A site built largely from loops poses an awkward chemical problem: a binder must cover exposed nonpolar groups while replacing the water it strips from nearby backbone and charged side chains. The target here is the thioredoxin domain of the zebrafish protein disulfide-isomerase tmx3a, and the binder is a nanobody, numbered sequentially along its chain. All structures and changes in binding come from computation, not experiment.

Target: YVEGLDDKFTEFRQNELWLVEFYAPWCAYCHTFEPVWTEVGAELKSLGSPVNVGKIDTTAHTSIATEFNIRGYPTIKLFKGDLSFDYKGPRTKDGIIEFTNRVSG

Starting nanobody: QVQLVESGGGLVQAGGSLRLSCAASGRTSSIAVMGWFRQAPGKERDIVAAIIRSDGRTYYADSVKGRFTISRDNAKNTVYLQMNSLKPEDTAVYYCNAAIADRSENYLRASWGQGTQVTVSS

In silico complex, binder last:
């Protein structure tokens, strides 16, 4: 389960854990990655994780790209309160979930 | 790296036309997508149009469909934005954007121009 996010994300994320993909609709690498991101959302939900999973089209929400210094696509970040953490590992379900569990726990 | 230089902005009356140009230089063979974004005073920077280098597919924001046309000259590494039937709400700084492929990381990096002002008077 992956929630589509907009500019209000900066207001909603306080006191919550968010794992977010920053993407562009014309990005071929983002399109190839989409099935993996869907699996991440589904698996975290099935495990009962408190981490919310979302994605943001940063071409439609460019203030978000500026605020979080998004320089390319796709970018994956975990938000833990006021802190953010970049995922720079392989774009695999297992890699992303391991990162998420380690950083959020 | 890729450098982007916009030109063609200016002042025009409502109903008029302008043509923006964006010339890319540097390592332009890695460019996968070029496009235009705009930022009006007090507003966020929004997509206007994009064109995919490999096959020429185009994308347009709903607010500009039918009035704006993006096109390319691959030999000059240049994209154009033809803006017709201009309205005061089209007033903004227009930014050229390029998405640059890094195939070793399966990643598109964004590159931006400095922007060109378009002002549409009523």
């Amino acid at each position: 389960y992956v929630e589509g996010l907009d500019d209000k994300f900066t207001e909603f994320r306080q006191n919550e854990l968010w794992l977010v993909e920053f993407y562009a609709p014309w990005c071929a690498y983002c399109h190839t990655f989409e099935p993996v991101w869907t699996e991440v959302g589904a698996e975290l939900k099935s495990l009962g994780s408190p981490v919310n999973v979302g994605k943001i089209d940063t071409t439609a929400h460019t203030s978000i790209a500026t605020e979080f210094n998004i320089r390319g696509y796709p970018t994956i970040k975990l938000f833990k309160g006021d802190l953010s953490f970049d995922y720079k590992g392989p774009r695999t379900k297992d890699g992303i979930i391991e990162f998420t569990n380690r950083v959020s726990g | 790296q890729v450098q982007l230089v916009e030109s063609g902005g200016g002042l025009v009356q409502a109903g008029g036309s302008l043509r923006l140009s964006c010339a890319a230089s540097g390592r332009t063979s890695s460019i996968a997508v070029m496009g235009w974004f705009r930022q009006a005073p007090g507003k966020e920077r929004d997509i206007v149009a994009a064109i995919i280098r490999s096959d020429g597919r185009t994308y347009y924001a709903d607010s500009v469909k039918g009035r704006f046309t993006i096109s390319r000259d691959n030999a000059k590494n240049t994209v154009y934005l033809q803006m017709n039937s201009l309205k005061p709400e089209d007033t903004a700084v227009y930014y050229c954007n390029a998405a640059i492929a890094d195939r070793s990381e399966n990643y598109l990096r964004a590159s931006w121009g400095q922007g060109t002002q378009v002002t549409v008077s009523s």

The starting design has no dependable modelled position on the target, and it serves as the running best until a variant improves on it.

Trial 1 combines D102Q and Y107E in CDR3 and is a poorer predicted binder. One swap removes a negative charge, while the other puts one in place of an aromatic ring. Neither design docks convincingly, so there are no contacts to explain the decline.

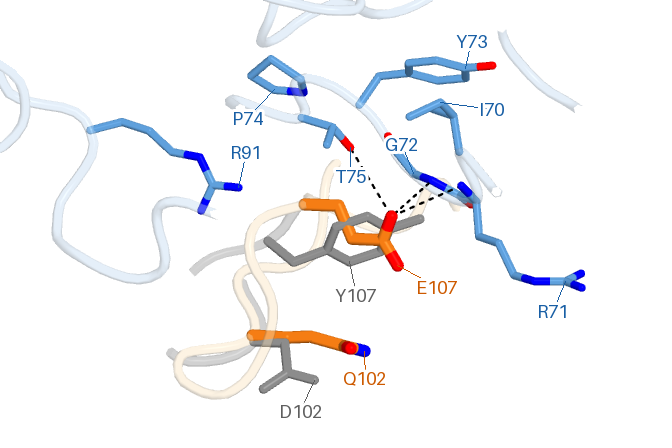
Y107E and D102Q near target Arg71, Gly72, Tyr73 and Pro74, with the old binder laid onto the new pose, old side chains gray, new ones orange and target residues blue. Throughout, dashed lines are the polar contacts of just the one model drawn; the discussion ignores those that don't recur across predictions.

Trial 2, L108D, also gives a poorer predicted binder. A branched hydrocarbon in CDR3 becomes a short carboxylate, which is costly to bury, but with both placements uncertain the cause remains open.

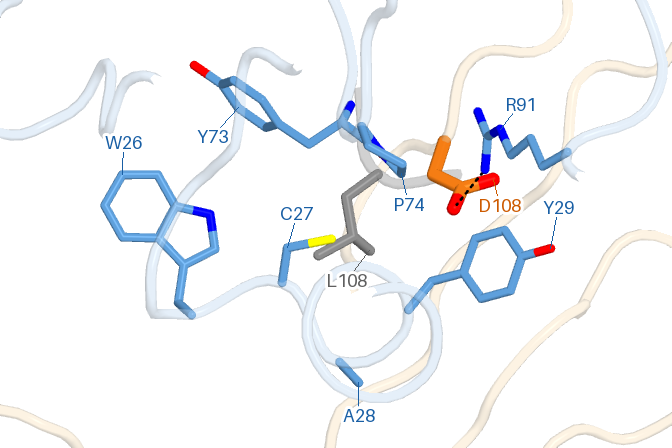
L108D with target Trp26, Cys27, Tyr29 and Tyr73.

With Y59N in CDR2, trial 3 is a poorer predicted binder than the start. A broad ring gives way to a small amide, and again there is no trustworthy interface to interpret.

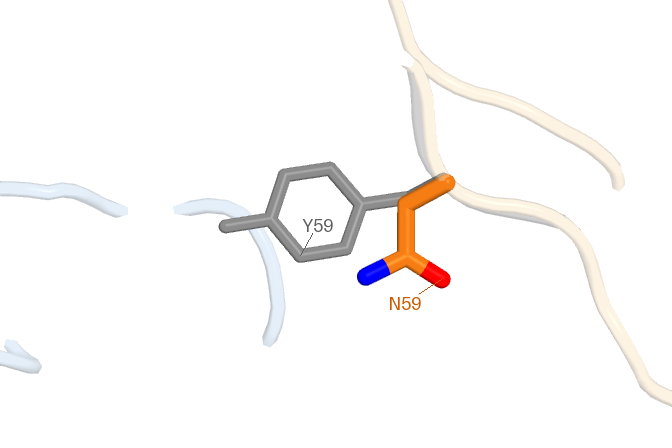
Y59N, with the old binder laid onto the new pose and no target residue close enough to draw.

Trial 4 pairs A99L with R109Y, and the result is a poorer predicted binder. Both swaps add hydrophobic surface to CDR3, yet the nanobody still finds no settled position, and their effects cannot be separated.

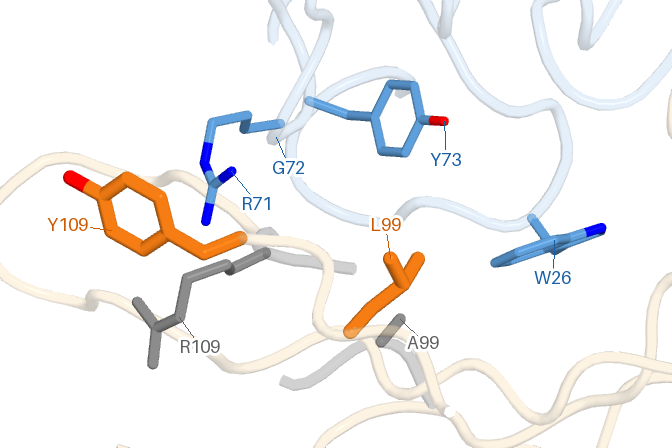
A99L and R109Y with target Trp26, Arg71, Gly72 and Tyr73.

In trial 5, A110M makes a far better predicted binder, which becomes the running best. A well-defined complex now appears, with Met110 of CDR3 lying against the target's Trp26, Arg71 and Tyr73 and forming a backbone-to-backbone hydrogen bond with Arg71. Alanine has the same backbone groups, so the likely advantage is methionine's reach: its long, flexible side chain can fit against aromatic rings and the hydrocarbon stem of arginine, perhaps steadying the whole loop.

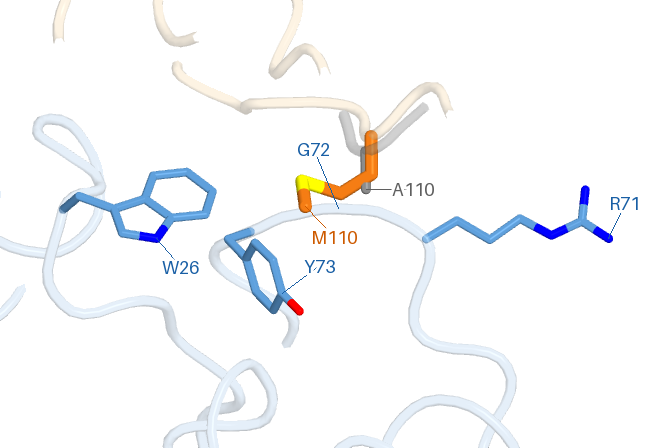
A110M with target Trp26, Arg71, Gly72 and Tyr73.

Trial 6 makes the CDR2 swap I52V and is neither a better nor a poorer predicted binder to any clear degree. Ile52 only grazes the target's Trp26, and the shorter valine makes no lasting contact. That marginal touch seems to be worth little, and the running best keeps isoleucine.

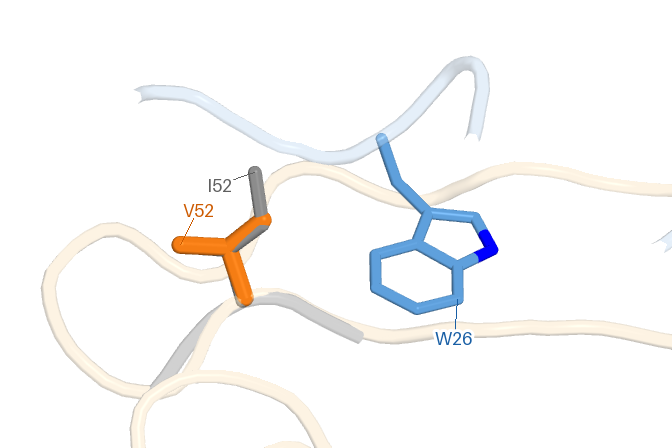
I52V with target Trp26.

V33L in CDR1 and Y107W in CDR3 together make trial 7 a poorer predicted binder. Leu33 rests against the target's Trp26, as valine does. Tyr107 covers the target's Gly72, Tyr73 and Pro74 and hydrogen-bonds to the Gly72 backbone; tryptophan extends that coverage to Arg71 but bonds to the Pro74 backbone instead. Elsewhere, the binder's Glu44 gains a hydrogen bond to the backbone of target Thr62, while its Ala50 loses contact with Trp26. The larger residues may shift the fit unfavorably, though neither can be blamed alone.

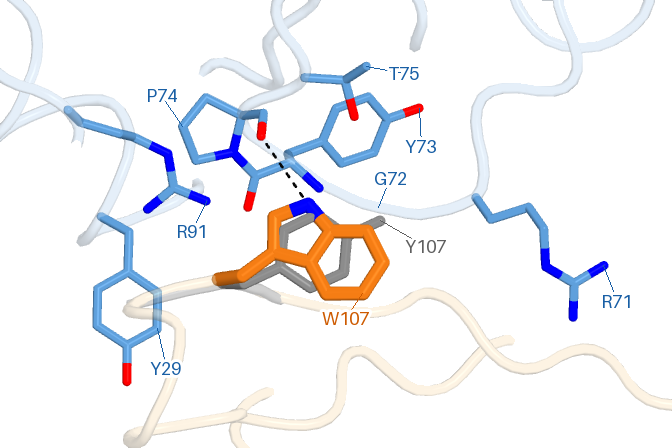
Y107W with target Arg71, Gly72, Tyr73 and Pro74.

Trial 8, Y107K, is a far poorer predicted binder than the running best. The complex loses its definition once the tyrosine is gone. Lysine can donate hydrogen bonds, but a flexible, charged chain is probably a weak substitute for a flat ring over the target's Gly72 to Pro74 stretch.

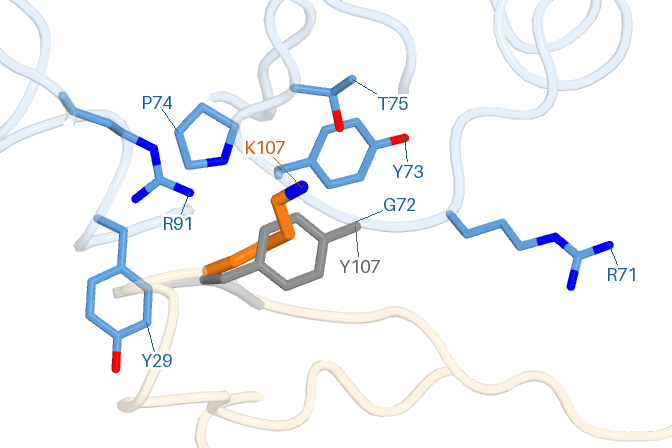
Y107K with target Gly72, Tyr73, Pro74 and Arg91.

A far poorer predicted binder also comes from N106V in trial 9. Asn106 of CDR3 sits against the target's Tyr29, and its backbone hydrogen-bonds to target Arg91; with valine, no reliable docking remains. Valine branches close to the main chain and disfavors some turn conformations open to asparagine, so it may distort the loop.

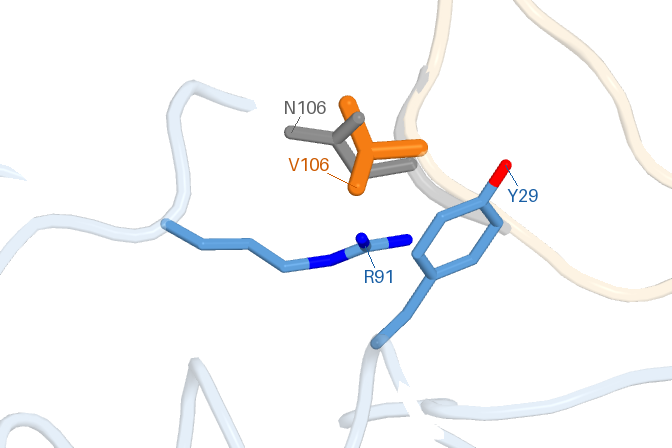
N106V with target Tyr29 and Arg91.

Trial 10 introduces Y107H and yields a far poorer predicted binder, with no secure placement. Histidine keeps an aromatic ring, but a smaller, more polar one. It plausibly cannot both cover the target's Tyr73 and Pro74 and reach the Gly72 backbone as tyrosine does.

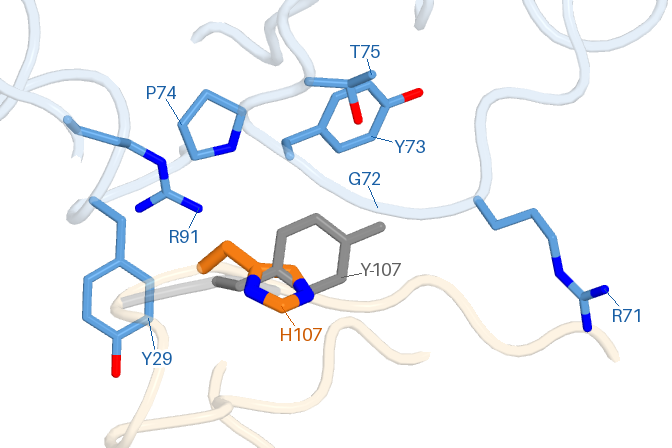
Y107H with target Gly72, Tyr73 and Pro74.

Y107P, in trial 11, likewise produces a far poorer predicted binder whose position is unresolved. Proline has neither the aromatic face nor the hydroxyl that tyrosine brings to the target's Gly72 to Pro74 stretch, and it constrains the CDR3 backbone as well.

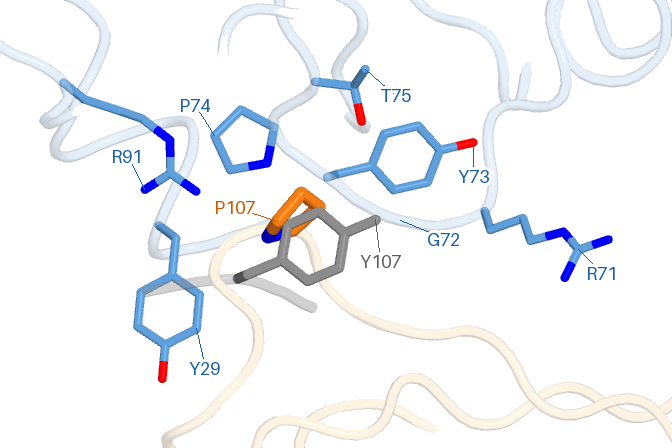
Y107P with target Gly72, Tyr73 and Pro74, the variant laid onto the earlier design's pose.

Trial 12 exchanges neighbors through Y107L and L108Y and is a far poorer predicted binder. In the running best, Leu108 nestles against the target's Trp26, Cys27 and Tyr29 and makes a backbone-to-backbone hydrogen bond with Tyr73. After the exchange, the contacts of both positions become uncertain. Composition is unchanged, so the placement of ring and branched chain evidently matters, although either swap could be responsible.

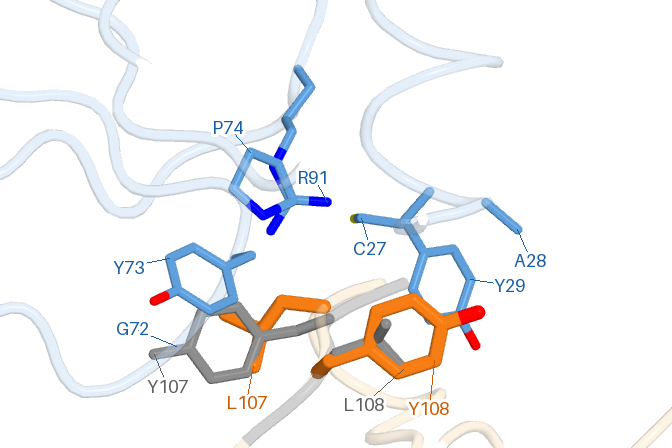
Y107L and L108Y with target Cys27, Tyr29, Tyr73 and Pro74.

In trial 13, L108G leaves a far poorer predicted binder without a clear binding arrangement. Glycine could in principle keep the backbone bond to target Tyr73, but it offers nothing to fill the space beside Trp26, Cys27 and Tyr29, and it loosens the loop.

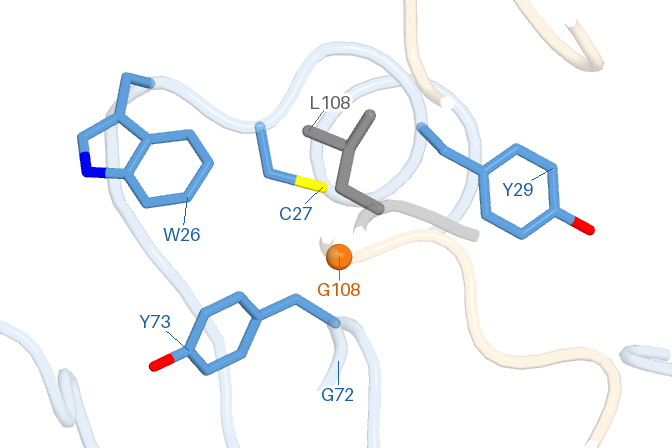
L108G with target Trp26, Cys27, Tyr29 and Tyr73.

Trial 14 repeats L108D, now with Met110 present, and is a far poorer predicted binder that no longer docks reliably. Aspartate branches much as leucine does, but it would bring a charge among the target's Trp26, Cys27 and Tyr29. Together with the glycine result, this suggests a need for nonpolar bulk here.

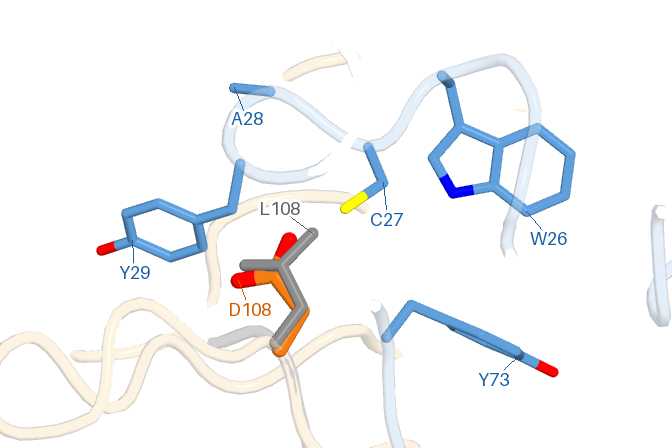
L108D with target Trp26, Cys27, Tyr29 and Tyr73.

Combining I52V with the CDR3 swap E105I, trial 15 is a better predicted binder, and both swaps enter the running best. Val52 again gives up the faint touch on target Trp26. Since I52V alone makes no clear difference in trial 6, the gain probably comes from E105I. Glutamate and isoleucine both hydrogen-bond to target Arg91 through their backbone, so the contacts do not explain the improvement.

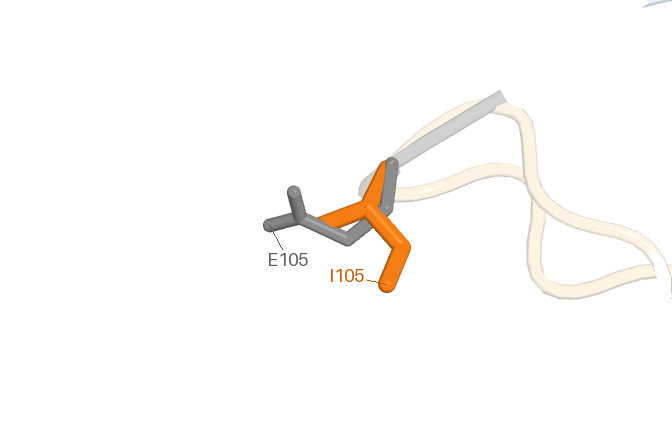
E105I, with no target residue close enough to draw.

Trial 16 brings R57L in CDR2 and A99D in CDR3, giving a far better predicted binder that carries both forward as the running best. Neither arginine nor leucine at 57 holds a contact with the target. Ala99 simply touches target Trp26, whereas Asp99 hydrogen-bonds to Trp26 and Tyr73 and lies against the latter. A carboxylate suits these partners because the indole NH and phenolic hydroxyl can both donate hydrogen bonds. The surrounding packing shifts too: the binder's Leu108 and Met110 leave Trp26, its Ile47 meets that ring, and Leu108 gains side-chain contact with Tyr73. The new bonds are an attractive explanation, but no variant separates the two swaps.

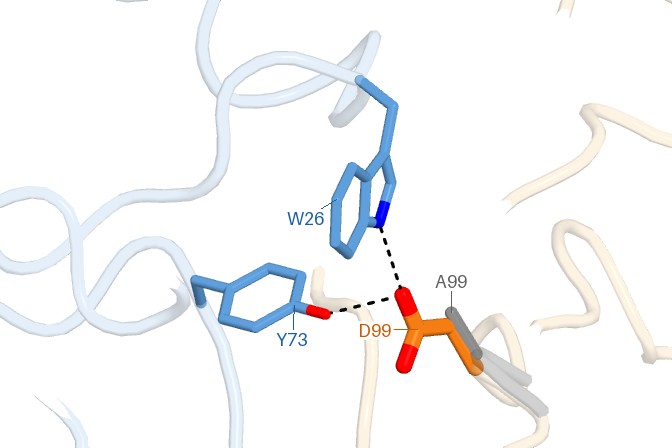
A99D with target Trp26 and Tyr73.

The best design overall is that of trial 16, carrying I52V, R57L, A99D, E105I and A110M. It is a far better predicted binder than the start, and its interface is modelled with confidence.

Final nanobody: QVQLVESGGGLVQAGGSLRLSCAASGRTSSIAVMGWFRQAPGKERDIVAAIVRSDGLTYYADSVKGRFTISRDNAKNTVYLQMNSLKPEDTAVYYCNADIADRSINYLRMSWGQGTQVTVSS

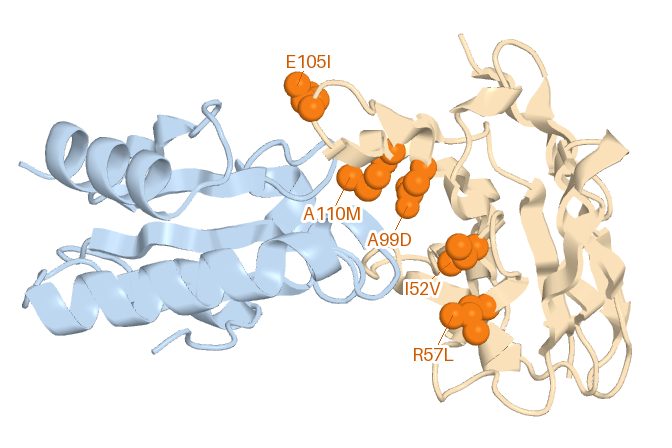
The whole final complex, with the target pale blue, the binder pale orange and the side chains that differ from the start as orange spheres.

The predictions favor a CDR3 fitted closely to the target's Arg71 to Pro74 loop and the nearby Trp26, Cys27 and Tyr29. On the binder, that means tyrosine at 107 for ring packing and a hydrogen bond to Gly72, leucine at 108 for compact nonpolar bulk, and methionine at 110 for reach across Arg71 and Tyr73. Backbone hydrogen bonds from 108 and 110 align the loop, while those from Ile105 and Asn106 engage target Arg91. Aspartate at 99, supported only alongside Leu57, supplies an acceptor for Trp26 and Tyr73.

Outside CDR3, the binder's Val33, Ile47, Ala50 and Tyr59 surround target Trp26 with nonpolar surface. Framework residues Phe37, Arg45 and Glu44 meet target Thr59, Thr62 and Ser63, respectively, although Glu44 also lies near the like charge of target Asp7, an untested liability. The predictions argue against replacing Tyr107 with a charged, smaller or backbone-constraining residue, putting glycine or aspartate at 108, placing valine at 106, or enlarging 33 and 107 together. They favor hydrophobic side chains where the shape fits, and polar groups where a hydrogen-bond partner is within reach.